Researcher: The target is a Rap1a immunity protein domain-containing protein from Alcaligenaceae: MMKKHITLLCQALASATVSAQQAPAATTTEKFVTTCANTANVAAQNFCHGYGQGVYETYLVTRHPKNAPDFICAQTATLTRQQHIDNFIKWSAAHPQFKQASASDTILRYLGETFPCKR

The starting nanobody, numbered sequentially rather than by an antibody scheme, is: DVQLVESGGGLVQPGGSLRLSCVASGFTVKDWGTGWVRQAPGKGLEWVSYITFSGNTRYADSVEGRFAISRDNAKNTLYLQMNRLKPEDTAVYYCAKEYNSLSLALQGLFKIAGQGTQVTVSS

Modelled complex:
């Protein structure tokens, strides 16, 4: 397979318009962690909590138990969202290979590793 | 960039065993999830097995208990031990790298980069 950069290309529109039609860059793991660590900034904390919840809720609506097994199991409910964020920050520091990956992807990796489903 | 070279296929009788190998380059099997998919003649791709970056394994129902996925991080190599082979296991087997953490849950979000290795199970 060839490498493909999945970018929504609006080439016919880019010559006539400002770049508002370009997709925003994905939030990286390191940027998300930096944002979450800014505990004195209310806007940063709201972003951190909202982003984390949105990622998890998207996973819940996209999984297909009949077609594939779940990889994050019900034990997630034993922790608050802030506890998950704190644990994620520590976990991500131990997994630097994901530093430049999408934060949403890395969050799901954390949850799947921390709350695995049984075989 | 990503390169995957499969080997170890062949002709085997029903009930026999084979061990497939896949040498990876352009990424490390220690840090990323990898797996096996197969394509029977005239059919679409079928997910077979997956191993996460941390070593957790999953199998399709059709191969559970018969196939075992493993890896050697020092050699950057993925393996598939196939036991109790059946005629319906006949396919080209490809190793694959995950696209993201949802590759297992969405079945088929895997990057295939090699030519595969033919496994034929017949008497």
């Amino acid at each position: 397979m060839m490498k493909k950069h999945i970018t929504l290309l609006c080439q016919a529109l880019a010559s006539a318009t400002v770049s508002a039609q370009q997709a925003p860059a994905a939030t990286t793991t390191e940027k998300f962690v930096t944002t979450c660590a800014n505990t004195a900034n209310v806007a940063a904390q709201n972003f951190c909590h909202g982003y984390g919840q949105g990622v998890y809720e998207t996973y819940l609506v996209t999984r297909h138990p009949k077609n594939a097994p779940d990889f994050i199991c019900a034990q997630t409910a034993t922790l608050t969202r802030q506890q998950h964020i704190d644990n994620f920050i520590k976990w991500s520091a131990a997994h630097p290979q994901f530093k430049q990956a999408s934060a949403s992807d890395t969050i799901l990796r954390y949850l799947g590793e921390t709350f695995p489903c049984k075989r | 960039d990503v390169q995957l070279v499969e080997s170890g296929g062949g002709l085997v009788q029903p009930g026999g065993s084979l061990r497939l190998s896949c040498v990876a380059s352009g990424f490390t099997v220690k840090d990323w999830g990898t797996g096996w998919v197969r394509q029977a003649p005239g059919k679409g791709l079928e997910w077979v097995s997956y191993i996460t970056f941390s070593g957790n394994t999953r199998y399709a129902d059709s191969v559970e208990g018969r196939f075992a996925i493993s890896r050697d991080n020092a050699k950057n190599t993925l393996y598939l031990q196939m036991n109790r082979l059946k005629p319906e296991d006949t396919a080209v087997y490809y190793c694959a790298k995950e696209y993201n953490s949802l590759s297992l849950a969405l079945q088929g979000l895997f990057k295939i980069a090699g030519q595969g290795t033919q496994v034929t199970v017949s008497s």

Modeller: All the structures and binding effects here are computed predictions, not measurements.

Researcher: Quick check on the binder swaps F53→H and L102→I: predicted gain, loss, or wash?

Modeller: A loss, so the starting design remains the parent. Binder F53 rests against target W91, H95, F98 and E113, and binder L102 against target Y59, F71 and L108. Histidine may be too polar for that aromatic patch, but the variant has no reliable placement, and neither swap can be singled out.

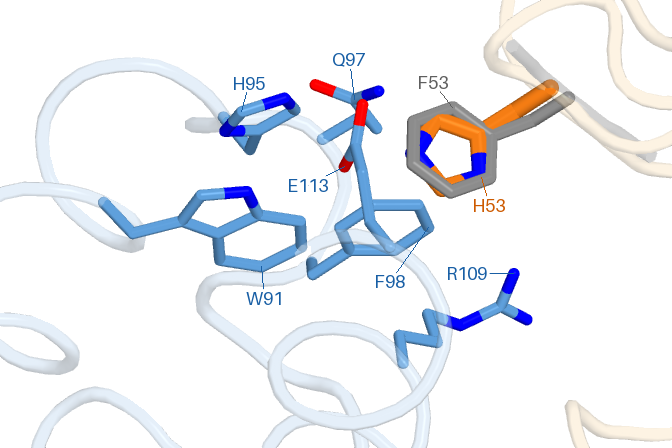
F53→H near target W91, H95 and F98, with the old side chain gray, the new one orange and target residues blue. Throughout, dashed lines are the polar contacts of just the one model drawn; the text counts only contacts that most of the models share.

Researcher: Your verdict on L106→Y: a help, a hindrance, or neither?

Modeller: A predicted help, and this design becomes the parent. Leucine only grazes target T62, whereas tyrosine hydrogen-bonds to target R63 and leans on A68. Its longer reach and hydroxyl probably suit this partly polar loop.

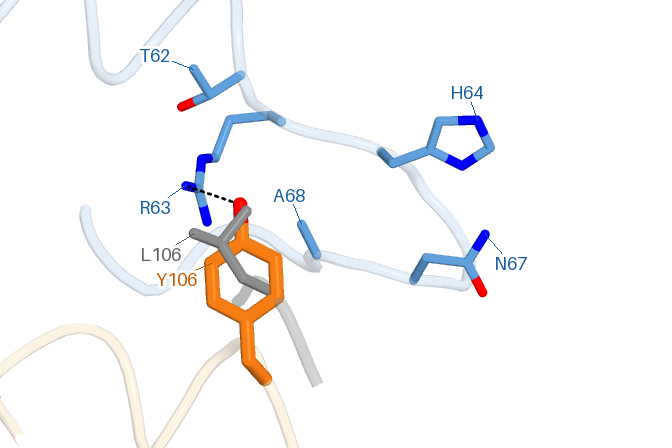
L106→Y beside target T62, R63 and A68.

Researcher: Is binding lost with F53→K and N100→H?

Modeller: Yes, predicted binding declines sharply, so the parent stays. Binder N100 only brushes target D105 and R109, while binder F53 lies on the aromatic patch. A charged lysine plausibly fits poorly there, but with no trustworthy pose and both positions changed, the cause is uncertain.

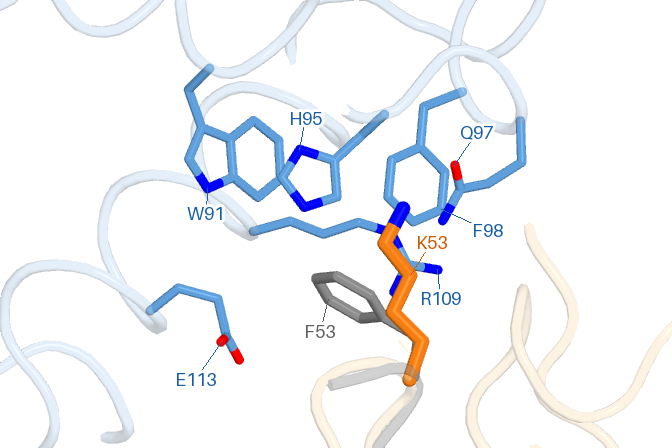
F53→K laid onto the parent's pose, near target W91, F98 and E113.

Researcher: What happens to affinity when F53→I and L102→V are introduced?

Modeller: Predicted affinity rises greatly, and both swaps carry forward. Binder I53 gives up target H95 but keeps W91, F98 and E113, adding a backbone hydrogen bond to E113. Binder L102 touches only target F71 in this parent; valine also meets target D105, L108 and R109, with a backbone hydrogen bond to D105.

Nearby, binder T52 and S54 gain hydrogen bonds to target E113, while binder S101 loses its hold on target D105 and R109. The compact, branched side chains may let both loops settle closer to the target's helices, though the credit belongs to the pair.

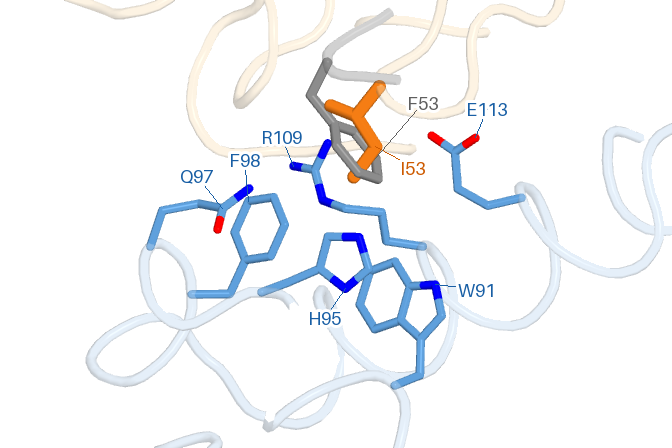
F53→I among target W91, F98 and E113.

Researcher: How would T57→I with Y106→R change the interaction?

Modeller: It is expected to weaken greatly, so neither is kept. Binder position 57 loses a glancing contact with target R119. Binder Y106 now lies against target F71, as does the arginine replacing it. The pose shifts, with binder I53 leaving target W91 and binder N100 gaining a backbone hydrogen bond to target R109. Flexible, charged arginine may be a poorer partner for F71's ring.

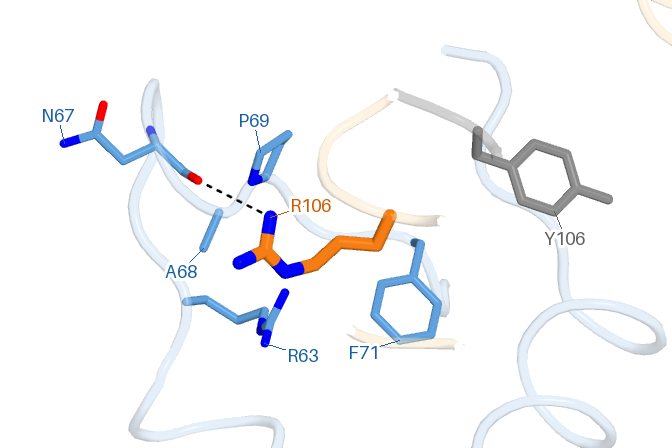
Y106→R near target P69 and F71, with the old binder laid onto the new pose.

Researcher: N100→R with S103→L: gain, loss, or wash?

Modeller: A predicted gain, giving a new parent. Binder S103 hardly reaches target F71, D105 and L108, whereas leucine nestles against F71 and L108. Binder N100 skims target D105, arginine there finds no lasting partner, and binder S54 loses some contact with target E113. Covering hydrophobic surface with leucine is the likelier explanation, but the swaps aren't separated.

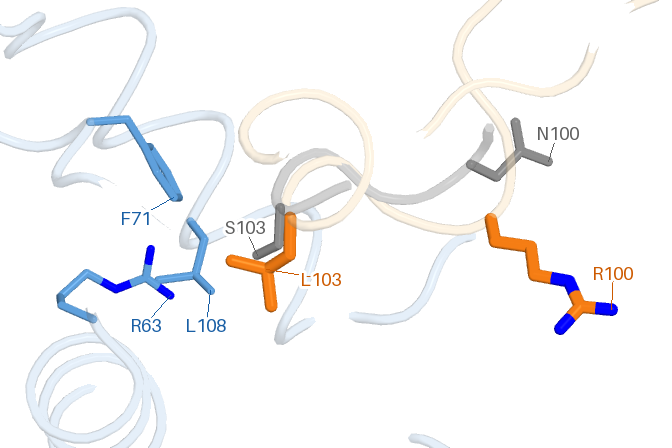
S103→L and N100→R, with target R63, F71 and L108.

Researcher: Do R58→G and Q107→Y help, hinder, or neither?

Modeller: They hinder badly in the prediction, and the parent stands. Glycine removes binder R58's light contacts with target P69, D70, F71 and R119. Tyrosine keeps binder Q107's contact with target A68 but loses its hydrogen bond to the backbone of target N67. The pose also shifts, perhaps because these peripheral contacts help orient the binder.

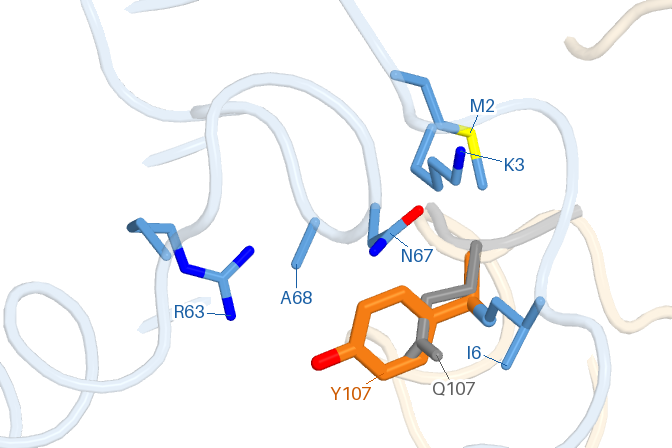
Q107→Y near target N67 and A68, with the old binder laid onto the new pose.

Researcher: Is binding lost with V102→L and Y106→R?

Modeller: Yes, modelled binding declines steeply, so both are dropped. Leucine retains valine's backbone hydrogen bond to target D105 and contacts with L108 and R109, but trades packing against D105 for F71. Arginine, like tyrosine, touches target F71. Such similar contacts don't explain so large a decline.

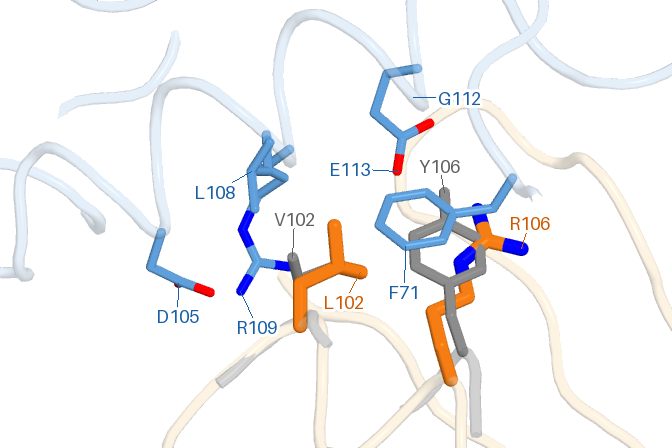
V102→L and Y106→R, with target F71, D105, L108 and R109.

Researcher: What happens to affinity with S101→D and Y106→A?

Modeller: Computed affinity falls a long way, leaving the parent in place. Serine lightly touches target D105, and aspartate puts a like charge beside it, probably causing repulsion. Alanine still reaches target F71 but offers much less surface. Despite some new contacts elsewhere, binder T52 loses its hydrogen bond to target E113, and binder I53 and N56 part from target W91 and P116, respectively.

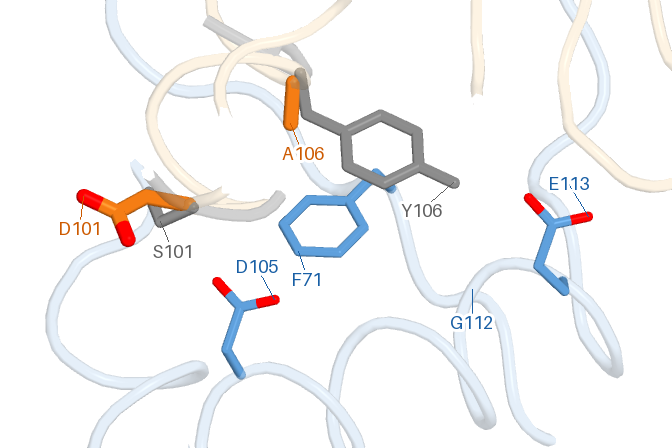
Y106→A and S101→D, with target F71 and D105.

Researcher: How would I53→F alone change the interaction?

Modeller: It would weaken it, according to the prediction, so isoleucine stays. Phenylalanine touches more of the target, adding H95 and R109, yet binder positions 53 and 54 both lose their backbone hydrogen bonds to target E113. Binder N56's contact with target P116 and binder E64's salt bridge to target R119 go too. This isolates position 53, and suggests the bulky ring holds the loop away from its polar partners.

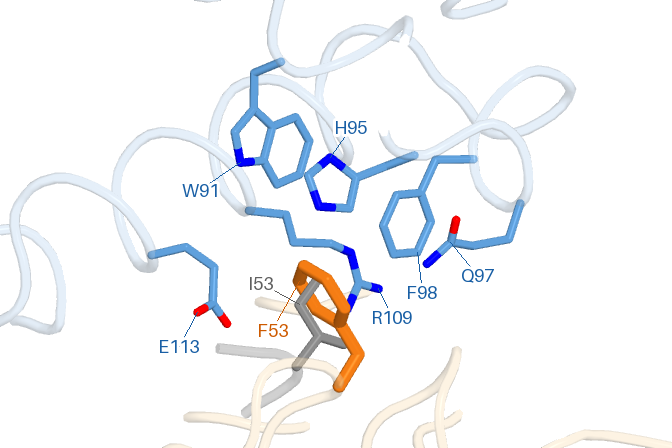
I53→F among target W91, H95, F98 and E113.

Researcher: Quick check on S101→G and Y106→G: gain, loss, or wash?

Modeller: A large predicted loss, and neither carries forward. Binder position 101 stays marginal near target D105. Position 106 leaves target F71 and merely grazes P69, while binder V102 sits less snugly on target D105. Losing the ring may matter, and the glycines may also make the loop floppier.

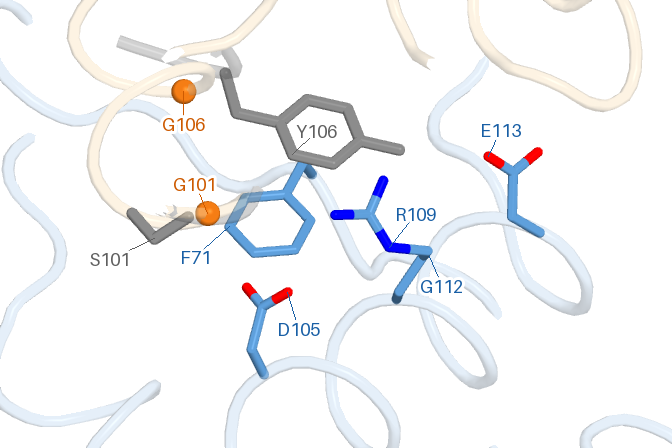
Y106→G and S101→G, with target F71, D105 and R109.

Researcher: Could you give me your verdict on T52→K with R58→L?

Modeller: A predicted hindrance, so the parent is unchanged. Threonine hydrogen-bonds to target E113; lysine lies along that residue and bonds to the backbone of target G112 instead, forming no salt bridge despite its charge. Leucine makes firmer contact with target R119 than arginine does, but binder E64's salt bridge to R119 disappears, as does binder N56's contact with target P116. The new contacts apparently don't repay those lost.

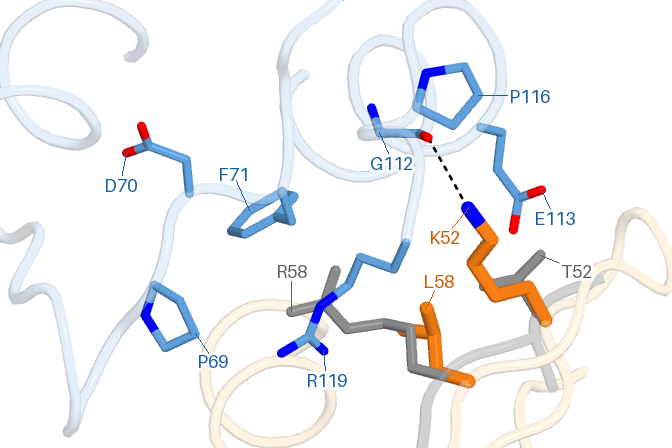
T52→K and R58→L, with target G112, E113 and R119.

Researcher: Is binding lost with T57→S and Y106→A?

Modeller: Yes, predicted binding declines heavily, and the design is set aside. Serine loses threonine's faint touch on target R119, while alanine still meets target F71. Binder I53 leaves target W91, and binder V102 shifts its packing from target D105 to F71. Tyrosine's bulk may help seat the wider interface, though the swap at 57 could contribute.

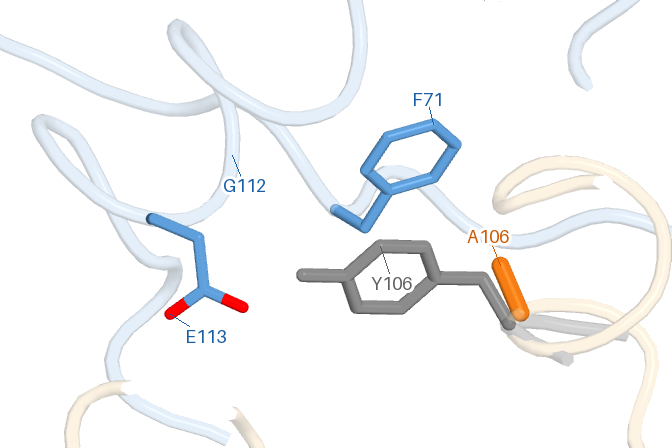
Y106→A, with target F71, G112 and E113.

Researcher: What happens to affinity when T52→K comes with V102→Y?

Modeller: Predicted affinity falls sharply, so the parent holds. Lysine again trades the hydrogen bond to target E113 for one to G112's backbone. Tyrosine keeps the backbone bond to target D105 but no longer packs against it, spreading onto target F71, G112 and E113. Binder E64 and Q107 lose their contacts with target R119 and A68, respectively. The large ring may disturb a site that suits valine.

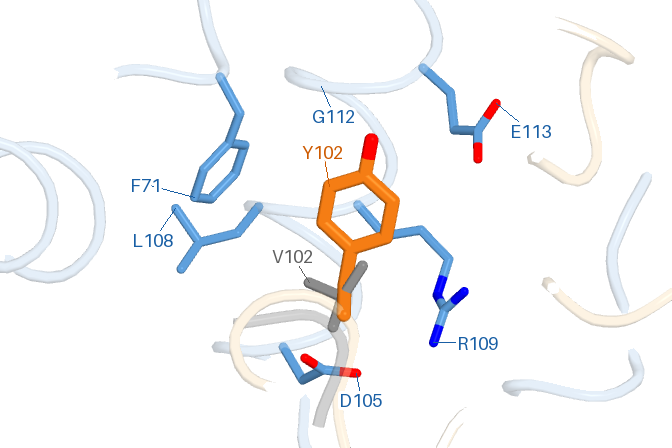
V102→Y among target F71, D105, L108 and E113.

Researcher: How would S54→K with Y106→R change the interaction?

Modeller: It is modelled as much weaker, and neither is retained. Lysine, like serine, hydrogen-bonds to target E113, though now through backbone-mediated bonds, and arginine still touches target F71. Binder N56 leaves target P116, and binder V102 again shifts its packing from target D105 to F71. Replacing binder Y106 is a recurring suspect, but these contacts don't settle the cause.

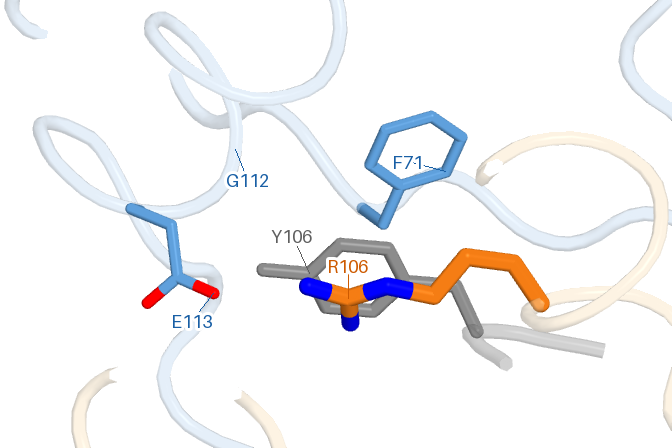
Y106→R, with target F71, G112 and E113.

Researcher: T52→Y on its own: gain, loss, or wash?

Modeller: A large predicted loss, so threonine stays. Tyrosine lies against target G112 and E113 without threonine's hydrogen bond to E113. Binder I53 and N56 also come away from target W91 and P116. As with lysine, a long side chain seems a poor substitute for a short, well-placed hydroxyl.

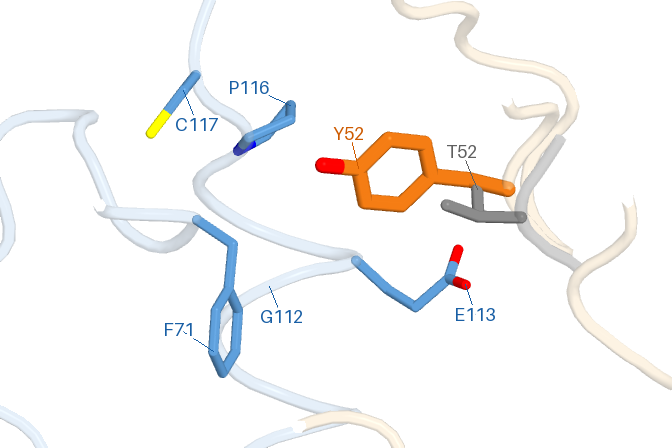
T52→Y near target G112, E113 and P116.

Researcher: And R100→K with V102→L: a help, a hindrance, or neither?

Modeller: A major hindrance to predicted binding, and the parent remains. Neither arginine nor lysine at binder position 100 holds a steady contact. Leucine again exchanges packing against target D105 for F71 while keeping the backbone bond. Its extra length may fit less well, but the contacts hardly account for the size of the effect.

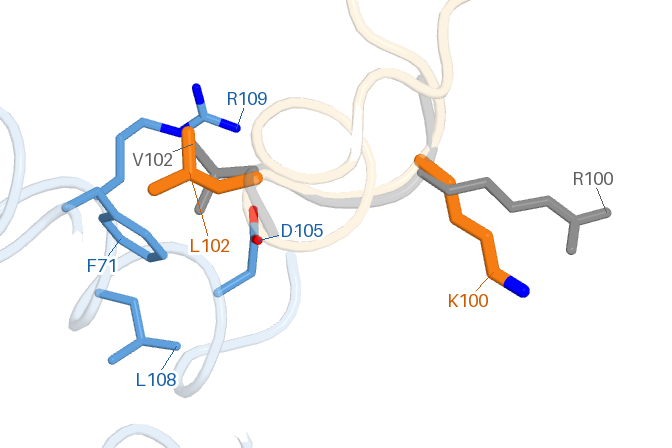
V102→L and R100→K, with target F71, D105, L108 and R109.

Researcher: Which design ranks best overall?

Modeller: The one carrying F53→I, N100→R, L102→V, S103→L and L106→Y. It is predicted to bind far better than the start, with a confidently modelled interface: DVQLVESGGGLVQPGGSLRLSCVASGFTVKDWGTGWVRQAPGKGLEWVSYITISGNTRYADSVEGRFAISRDNAKNTLYLQMNRLKPEDTAVYYCAKEYRSVLLAYQGLFKIAGQGTQVTVSS

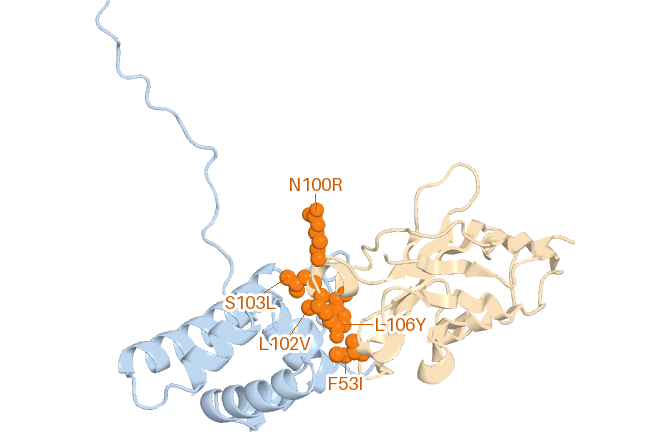
The whole final complex, with the target pale blue, the binder pale orange and side chains that differ from the start as orange spheres.

Researcher: So what does this target want from a binder?

Modeller: The predictions favor compact side chains against its helices. Binder T52 and S54 supply small hydroxyl groups for target E113, and binder I53 covers target W91 and F98 while allowing backbone hydrogen bonds to E113. Binder V102 fits against target D105, L108 and R109.

Around target F71, they favor larger hydrophobic or aromatic groups, namely binder L103 and Y106. Polar contacts complete the interface: binder D31 with target Q97, binder Q107 with target N67, and salt bridges from binder E98 to target R109 and from binder D61 and E64 to target R119.

On the binder, they argue against extra bulk at 52, 53 or 102, a negative charge at 101, and giving up tyrosine at 106. The evidence is cleanest at 52, 53 and 106, where single swaps exist; elsewhere it rests on pairs. Touching more target residues is no guarantee of better predicted binding, especially when it displaces hydrogen bonds nearby.